Biochemist: The antibody covers a glutamate-rich surface of helices, strands and loops on a NUDIX hydrolase from Bacteroidota.

The target is: MFNIRVYGILINENRQVLVSDEKIRGGFYTKFPGGGLEFGEGTRDCLAREFMEEMELKVQVGEHIYTTDFFQMSAFNPSHQIISIYYFTHALEEIKAPLRTIPFDFDESQLRKYEETNEIETFRFINWHEFNEDAVTLPIDKIVASMVKSR

The starting Fv is: VH: QVQLVQSGAEVKKPGSSVKVSCKASGGLVNTHRLSWVRQAPGQGLEYLGWIRPDYDVAKYNEKFKGRVTITADKSTSTAYMELSSLRSEDTAVYYCARELHFKASFTHVPAYWGQGTMVTVSS VL: DVVMTQSPLSLPVTLGQPASISCRSSQSLLDSFGESDLYWFQQRPGQSPRRLIYKVSNRNSGVPDRFSGSGSGTDFTLKISRVEAEDVGVYYCMQSLEFPPTFGQGTKLEIK

Structure prediction before any mutation:
């Protein structure tokens, strides 16, 4: 089985990078916004959908940045292979979703959602001078953070 | 609070079609999958398919070989399931459900269920 | 399709005694985070199905702690530590890792 994941790099007018702070089954992850490709959509449509679902934010999906080109087997199921795809992404309207100033600062409504699925997310901007591979948790995201910082 | 209210019971002849409605209220429903599951009398649960109303994308269990059609009207927050070429084996309670999404695993589960609609197929 | 097999199909139990229901899948249900995509539903007489347990062992909101789930991969168990009268009904396991989602045949729990 192939698990296709699509992520967006959104940098605002002030050169701040949007990240998602996620609590998933007790683990804490800082990631780029995005999610899994579903049947019936293209990768750019997927990313636009994920921004609408997570932030109620209309976006333009821009330049492709990276697609994993090495074999990435799932650590938990050897019959599953992971492909991750990254695009630059641009807000088409003001961001009205709650934005935090410290990592993992979930509010009460977000914590209620966590009780249903063991998954929750919140969002913040990272200033450009603080943005690097150490700002994100997972190895593939770190690769992309380095690519973005070098541009 | 998400609530799903289905149309009333129906009695149909073999070879005809039935269309069951499911009206959703209380929360965000057009951005979630709405699915249909049936239960024949004294039998287990069988998944028919789902629709994502905001993108008008549906997926069907191939077992029904194109006999099932799932549609939605976003303006009324109502989904529909139509089953054609009815047989006596299609006698069942038909449930609609709004699904809950597990993003990490790309999976969904029926979470909020309608009250069910009995469809009886008899000659 | 993934076949889900439950046993027993009929489970008469004395009030206050434990109950155990087995569910086996025809293929592994492990997801990419190492949890299995296995759910339990309860259907009380005359009612719609309701969520009981998600991802093997996590109780849904409002489910008493006498319900517990366990297992991994292909073999799963639902346990009720002390059966109460309100527990009468049919219990279904379900997977949604592979389309279409599939249910076990159901286990009818009754008080003897």
């Amino acid at each position: 089985m192939f698990n296709i994941r699509v992520y967006g790099i959104l940098i605002n007018e002030n050169r701040q990078v949007l990240v998602s702070d996620e609590k998933i089954r007790g683990g804490f992850y800082t990631k780029f916004p995005g999610g899994g490709l579903e049947f019936g959509e293209g990768t750019r449509d997927c990313l636009a959908r994920e921004f609408m679902e997570e932030m109620e934010l209309k976006v333009q999906v821009g330049e492709h940045i990276y697609t994993t080109d090495f074999f990435q087997m799932s650590a938990f199921n050897p019959s599953h292979q992971i492909i991750s795809i990254y695009y630059f992404t641009h807000a088409l309207e003001e961001i009205k979703a709650p934005l935090r100033t410290i990592p993992f600062d979930f509010d009460e409504s977000q914590l209620r959602k966590y009780e249903e699925t063991n998954e929750i997310e919140t969002f913040r901007f990272i200033n450009w001078h603080e943005f690097n591979e150490d700002a994100v948790t997972l190895p593939i995201d770190k690769i992309v953070a380095s690519m973005v910082k070098s541009r | 609070q998400v609530q799903l209210v289905q149309s009333g019971a129906e009695v149909k002849k073999p070879g005809s079609s039935v269309k069951v409605s499911c009206k959703a209220s209380g929360g965000l429903v057009n951005t979630h999958r709405l699915s249909w599951v049936r239960q024949a009398p004294g039998q287990g649960l069988e998944y028919l398919g789902w629709i994502r109303p905001d993108y008008d994308v549906a997926k069907y269990n191939e077992k029904f070989k194109g006999r099932v059609t799932i549609t939605a009207d976003k303006s009324t927050s109502t989904a529909y399931m139509e089953l054609s070429s009815l047989r006596s084996e299609d006698t069942a309670v038909y449930y609609c459900a709004r699904e809950l999404h597990f993003k990490a695993s790309f999976t969904h589960v029926p979470a909020y269920w309608g009250q069910g609609t009995m469809v009886t197929v008899s000659s | 399709d993934v076949v889900m097999t439950q046993s027993p199909l009929s489970l008469p139990v004395t009030l206050g005694q434990p109950a155990s229901i087995s569910c086996r899948s025809s293929q592994s249900l492990l997801d990419s985070f190492g949890e299995s995509d296995l759910y339990w539903f309860q259907q009380r007489p005359g009612q719609s199905p309701r969520r009981l347990i998600y991802k093997v062992s996590n109780r849904n909101s409002g489910v008493p702690d006498r319900f517990s789930g366990s297992g991994s991969g292909t073999d799963f168990t639902l346990k009720i530590s002390r059966v109460e009268a309100e527990d009468v009904g049919v219990y279904y396991c379900m997977q949604s890792l592979e389309f279409p989602p599939t249910f076990g045949q159901g286990t009818k729990l009754e008080i003897k």

How should I read the results?

Structural biologist: The structures and binding effects, however plausible, are computed rather than measured. Numbering is sequential along each chain. Antibody residues are marked heavy or light, and the others are the target's. Each round builds on, and is compared with, the best design so far.

Biochemist: What happens with heavy R33S and Y55M, in CDR-H1 and CDR-H2?

Structural biologist: A large predicted loss. Heavy Arg33 starts with a salt bridge to target Glu38, and heavy Tyr55 lies against Arg49. The variant cannot be placed reliably, and neither swap can be blamed alone.

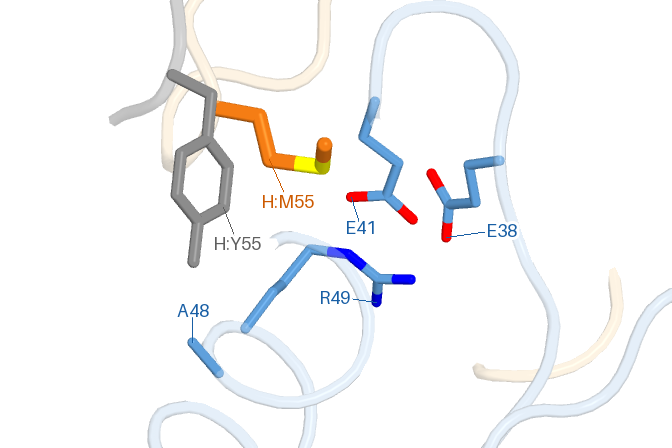
Heavy Y55M, overlaid on the earlier pose near target Glu38, Glu41 and Arg49, with the old side chain gray, the new orange and target residues blue. The close-ups each come from a single predicted structure, whose polar contacts are dashed; only those that persist from model to model count as bonds in the text.

Biochemist: And light E35Y with L97E, in CDR-L1 and CDR-L3?

Structural biologist: Predicted binding holds level. Light Tyr35 still meets target Arg25 but forfeits the salt bridge, while light Glu97 gains a hydrogen bond to His80. These may offset each other, and neither swap is kept.

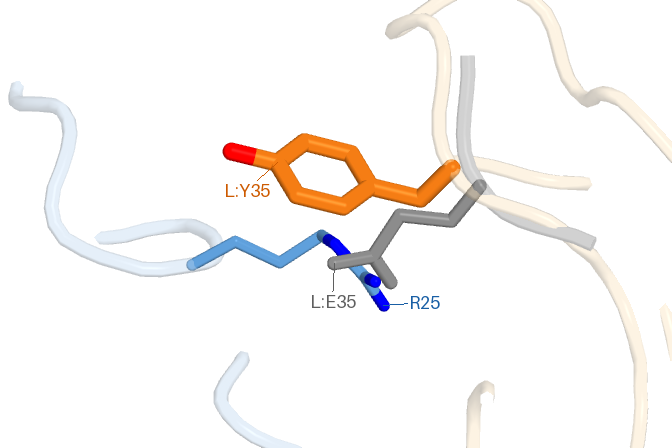
Light E35Y beside target Arg25.

Biochemist: What about light S32G, in CDR-L1?

Structural biologist: The predicted loss is large, leaving no dependable binding pose. Light Ser32 only grazes the target around Ser74, Phe76 and His80, so its contacts don't explain this. Glycine might loosen the loop.

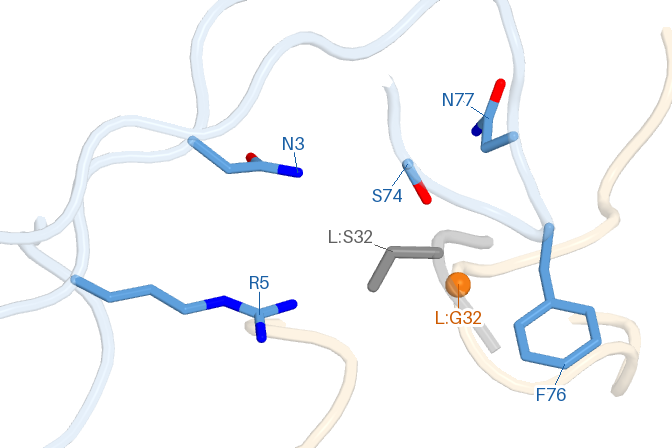
Light S32G near target Asn3, Ser74 and Phe76.

Biochemist: Heavy L28N in CDR-H1, with light F33M in CDR-L1?

Structural biologist: That pair brings a predicted gain and is carried forward. Both old residues merely brush the target. Now heavy Asn28 hydrogen-bonds to Glu56, while light Met33 rests on Phe76 and bonds through its backbone to Arg25. Either swap could be responsible.

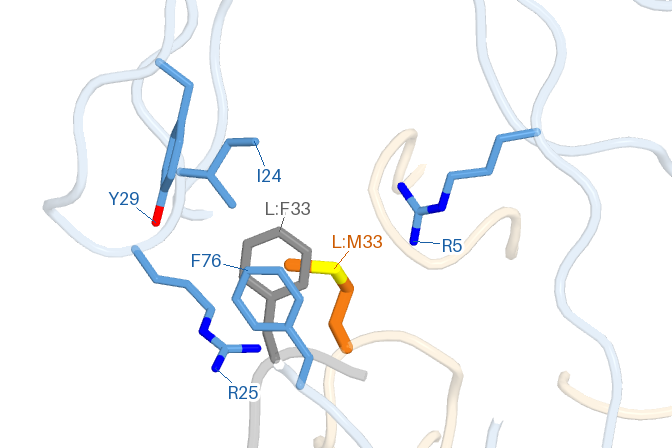
Light F33M near target Arg25 and Phe76.

Biochemist: How about heavy F106E in CDR-H3, with light M33F?

Structural biologist: Essentially no predicted change, so neither stays. Heavy Phe106 lies against target Asn3, Arg5 and Gly36. Glutamate forms a salt bridge with Arg5, but nearby Glu38 and Glu50 may repel it. Light Phe33 loses the backbone bond to Arg25.

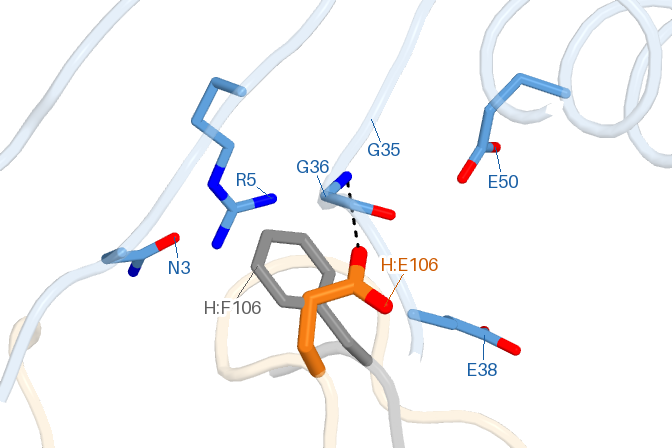
Heavy F106E among target Arg5, Gly36, Glu38 and Glu50.

Biochemist: And heavy F106N alone?

Structural biologist: A predicted gain, making this the best design so far. Heavy Asn106 keeps the Gly36 contact and hydrogen-bonds to the backbone of Leu37, while heavy Lys103 and Ala104 gain backbone bonds to target Arg5. A smaller, neutral polar group seems to suit this acidic neighborhood.

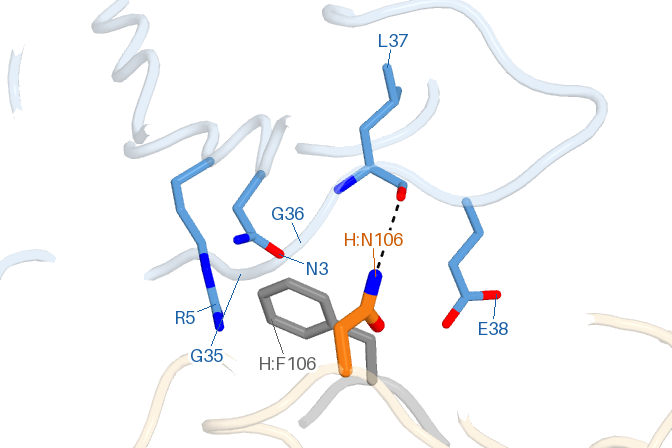
Heavy F106N near target Arg5, Gly36 and Leu37.

Biochemist: What does heavy F102H do in the same loop?

Structural biologist: It leaves predicted binding about the same. Either ring rests against target Thr117, which may be all this position needs. Phenylalanine stays.

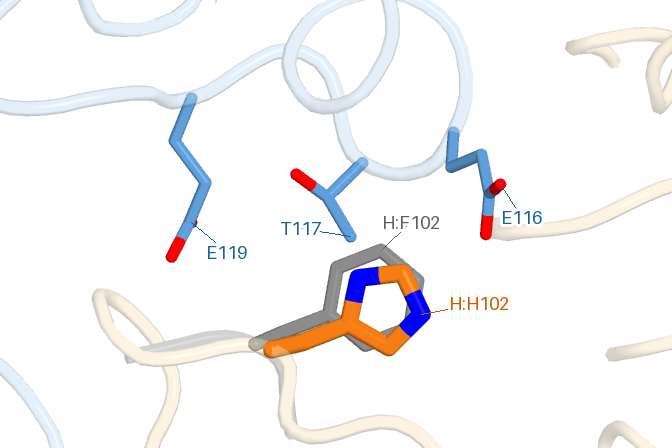
Heavy F102H beside target Glu116, Thr117 and Glu119.

Biochemist: Heavy K103E in CDR-H3, with light Y54M in the framework?

Structural biologist: Together they give a predicted loss. Heavy Lys103 forms a salt bridge with target Glu54, whereas glutamate pairs with Arg5 but sits close to Glu50 and Glu53. Light Tyr54 packs and hydrogen-bonds along Glu115 to Asn118, where methionine finds no lasting contact. Both swaps could hurt.

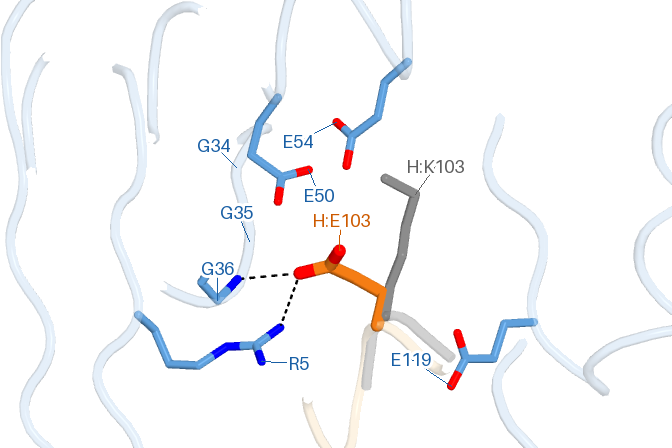
Heavy K103E among target Arg5, Glu50 and Glu54.

Biochemist: And heavy H108D, also in CDR-H3?

Structural biologist: The result is a predicted loss. Heavy His108 hydrogen-bonds to target Glu38, and aspartate replaces that bond with a probable repulsion between two negative charges.

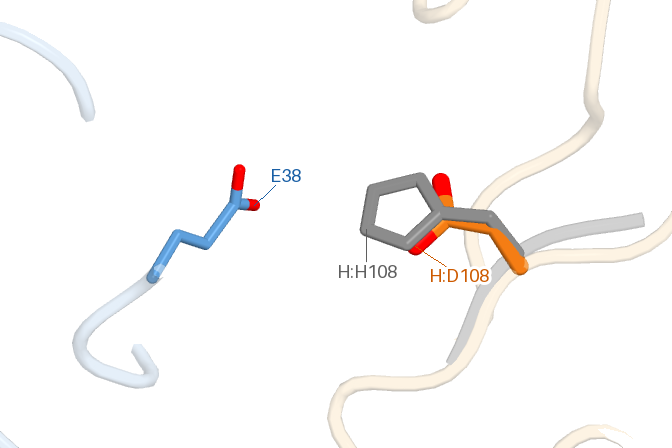
Heavy H108D beside target Glu38.

Biochemist: What about light S32G together with light E98V in CDR-L3?

Structural biologist: A predicted tie, and neither is adopted. Light Ser32 by now bonds through its backbone to target Ser74 and His80, and glycine preserves both bonds. Light Glu98 only skims Met1, and valine makes no stable contact. The changed background or the second swap may explain why glycine is tolerated here.

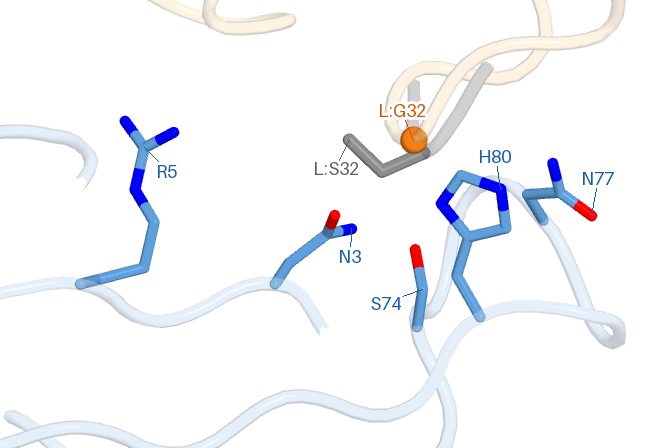
Light S32G near target Ser74, Asn77 and His80.

Biochemist: Heavy T31K in CDR-H1, with light M33F?

Structural biologist: The prediction hardly moves, so both are set aside. Lysine, like threonine, only brushes the helix around target Glu53. Light Phe33 gives up the Arg25 bond and makes only faint contact with Phe76.

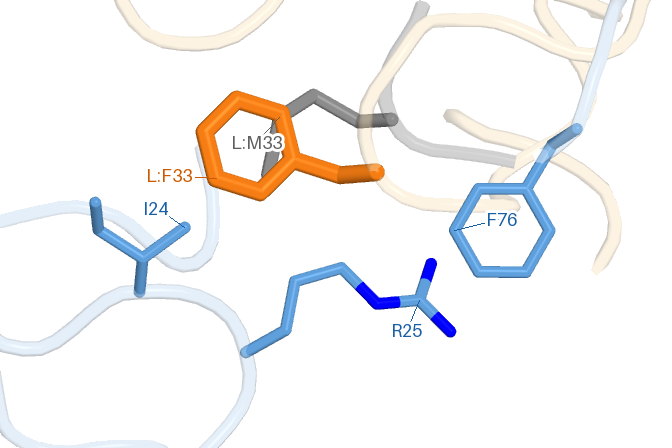
Light M33F near target Ile24, Arg25 and Phe76.

Biochemist: How do heavy F102K and Y112R fare, both in CDR-H3?

Structural biologist: They cause a large predicted loss. Heavy Lys102 trades ring packing on target Thr117 for a bond to its backbone. Heavy Arg112 loses tyrosine's hydrogen bond to Glu116, which also loses its salt bridge with light Arg51. Positive charge alone apparently doesn't satisfy this acidic helix, though the swaps' effects can't be separated.

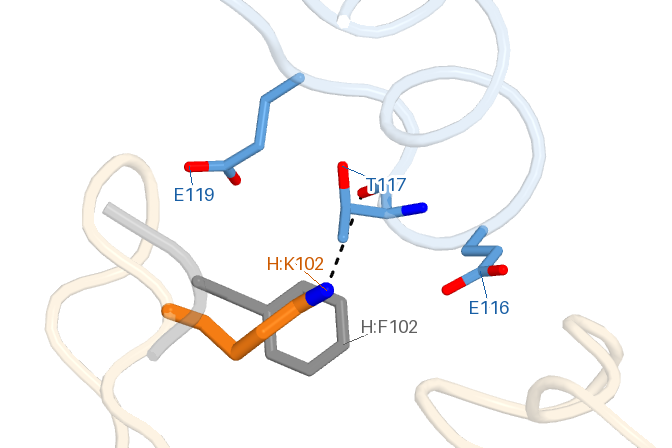
Heavy F102K beside target Glu116, Thr117 and Glu119.

Biochemist: And heavy R52F with Y55L, in CDR-H2?

Structural biologist: Predicted binding is much the same, and the pair isn't kept. Heavy Arg52's salt bridge to Glu53 goes, as does heavy Tyr55's bond to the Arg49 backbone. The replacements lie against Arg49, Met52 and Glu53. That packing, with one less positive charge beside Arg49, may compensate.

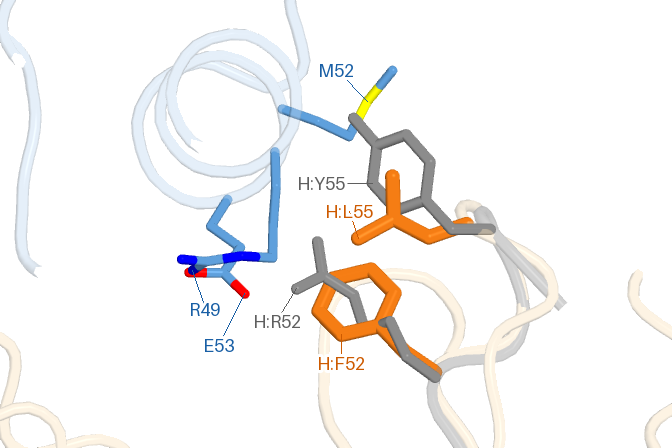
Heavy Y55L and R52F near target Arg49, Met52 and Glu53, with the old binder overlaid on the new pose.

Biochemist: What about heavy D54F, in that same loop?

Structural biologist: This round yields a predicted gain, and the swap is kept. Aspartate has no consistent partner, while phenylalanine settles against target Met52, plausibly burying hydrophobic surface. Heavy Arg52 also gains a salt bridge to Glu38.

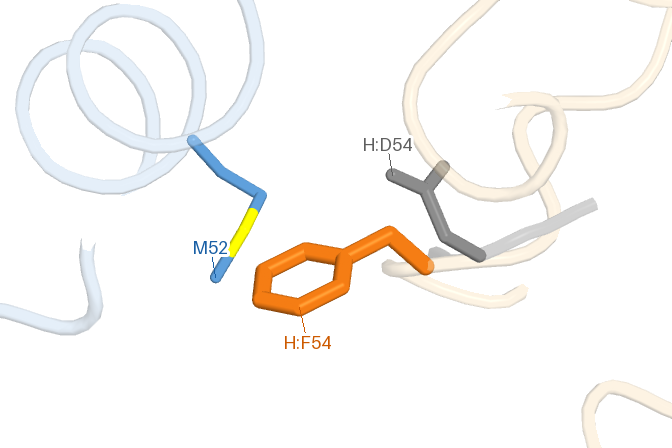
Heavy D54F beside target Met52.

Biochemist: And heavy T31V with F54V?

Structural biologist: Both go forward with a predicted gain. Heavy Thr31 touches Met52, whereas valine spreads across Arg49, Met52 and Glu53. Heavy Val54 lets go of Met52, but heavy Asn28 now reaches it. Better coverage of this helix by CDR-H1 may be the reason, though neither swap is tested alone.

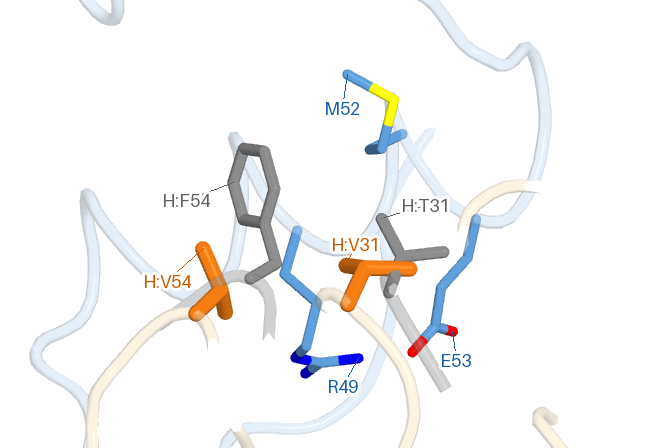
Heavy T31V and F54V near target Arg49, Met52 and Glu53.

Biochemist: What does heavy R52K do?

Structural biologist: It produces a predicted loss. Heavy Arg52 bridges target Glu38 and Glu53, while lysine holds only Glu38 and remains near positive Arg49. Arginine's broader charged group probably spans the two acids better.

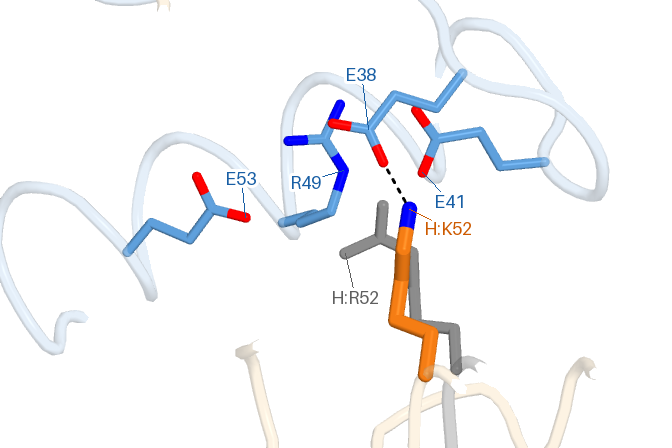
Heavy R52K among target Glu38, Arg49 and Glu53.

Biochemist: And light Y54K, in the framework?

Structural biologist: A predicted loss. Lysine still lies along target Glu116 and Thr117 and bonds to the helix backbone, but it lacks tyrosine's packing and hydrogen bonds with Asn118. The ring and hydroxyl seem more useful here than a charge.

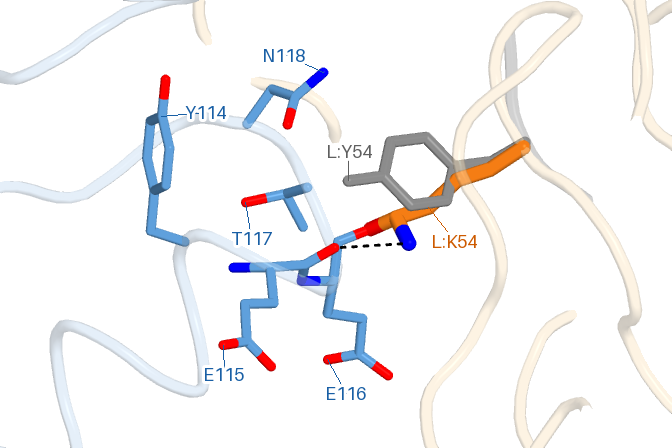
Light Y54K beside target Glu115, Glu116, Thr117 and Asn118.

Biochemist: Which design is best overall?

Structural biologist: The one carrying heavy L28N, T31V, D54V and F106N, plus light F33M. It shows a large predicted gain over the start, with a confidently modelled interface.

Its sequence is: VH: QVQLVQSGAEVKKPGSSVKVSCKASGGNVNVHRLSWVRQAPGQGLEYLGWIRPVYDVAKYNEKFKGRVTITADKSTSTAYMELSSLRSEDTAVYYCARELHFKASNTHVPAYWGQGTMVTVSS VL: DVVMTQSPLSLPVTLGQPASISCRSSQSLLDSMGESDLYWFQQRPGQSPRRLIYKVSNRNSGVPDRFSGSGSGTDFTLKISRVEAEDVGVYYCMQSLEFPPTFGQGTKLEIK

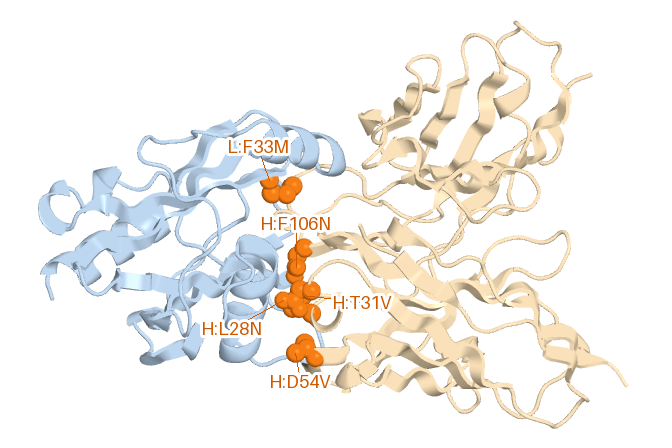
The final complex, with the target pale blue, the binder pale orange and side chains that differ from the start as orange spheres.

Biochemist: So what does this target want from a binder?

Structural biologist: The predictions favor well-placed partners for its glutamates: heavy Arg52 between Glu38 and Glu53, heavy Lys103 between Glu22 and Glu54, and heavy His108 at Glu38. Beside Gly36 and Leu37, they prefer a small, neutral polar residue at heavy 106.

They also favor hydrophobic cover around target Met52, supplied here by heavy Val31, with heavy Tyr55 on Arg49. The helix around Thr117 is served by rings: light Tyr54, heavy Tyr112, and phenylalanine or histidine at heavy 102. Light Met33 on Phe76 fits too, though its gain comes as part of a pair.

They argue against acids at heavy 103 or 108, against replacing those rings with lysine or arginine, and against removing heavy Arg33 and Tyr55 together, although several of these warnings rest on paired swaps. Glycine at light 32 is risky, depending on the rest of the design.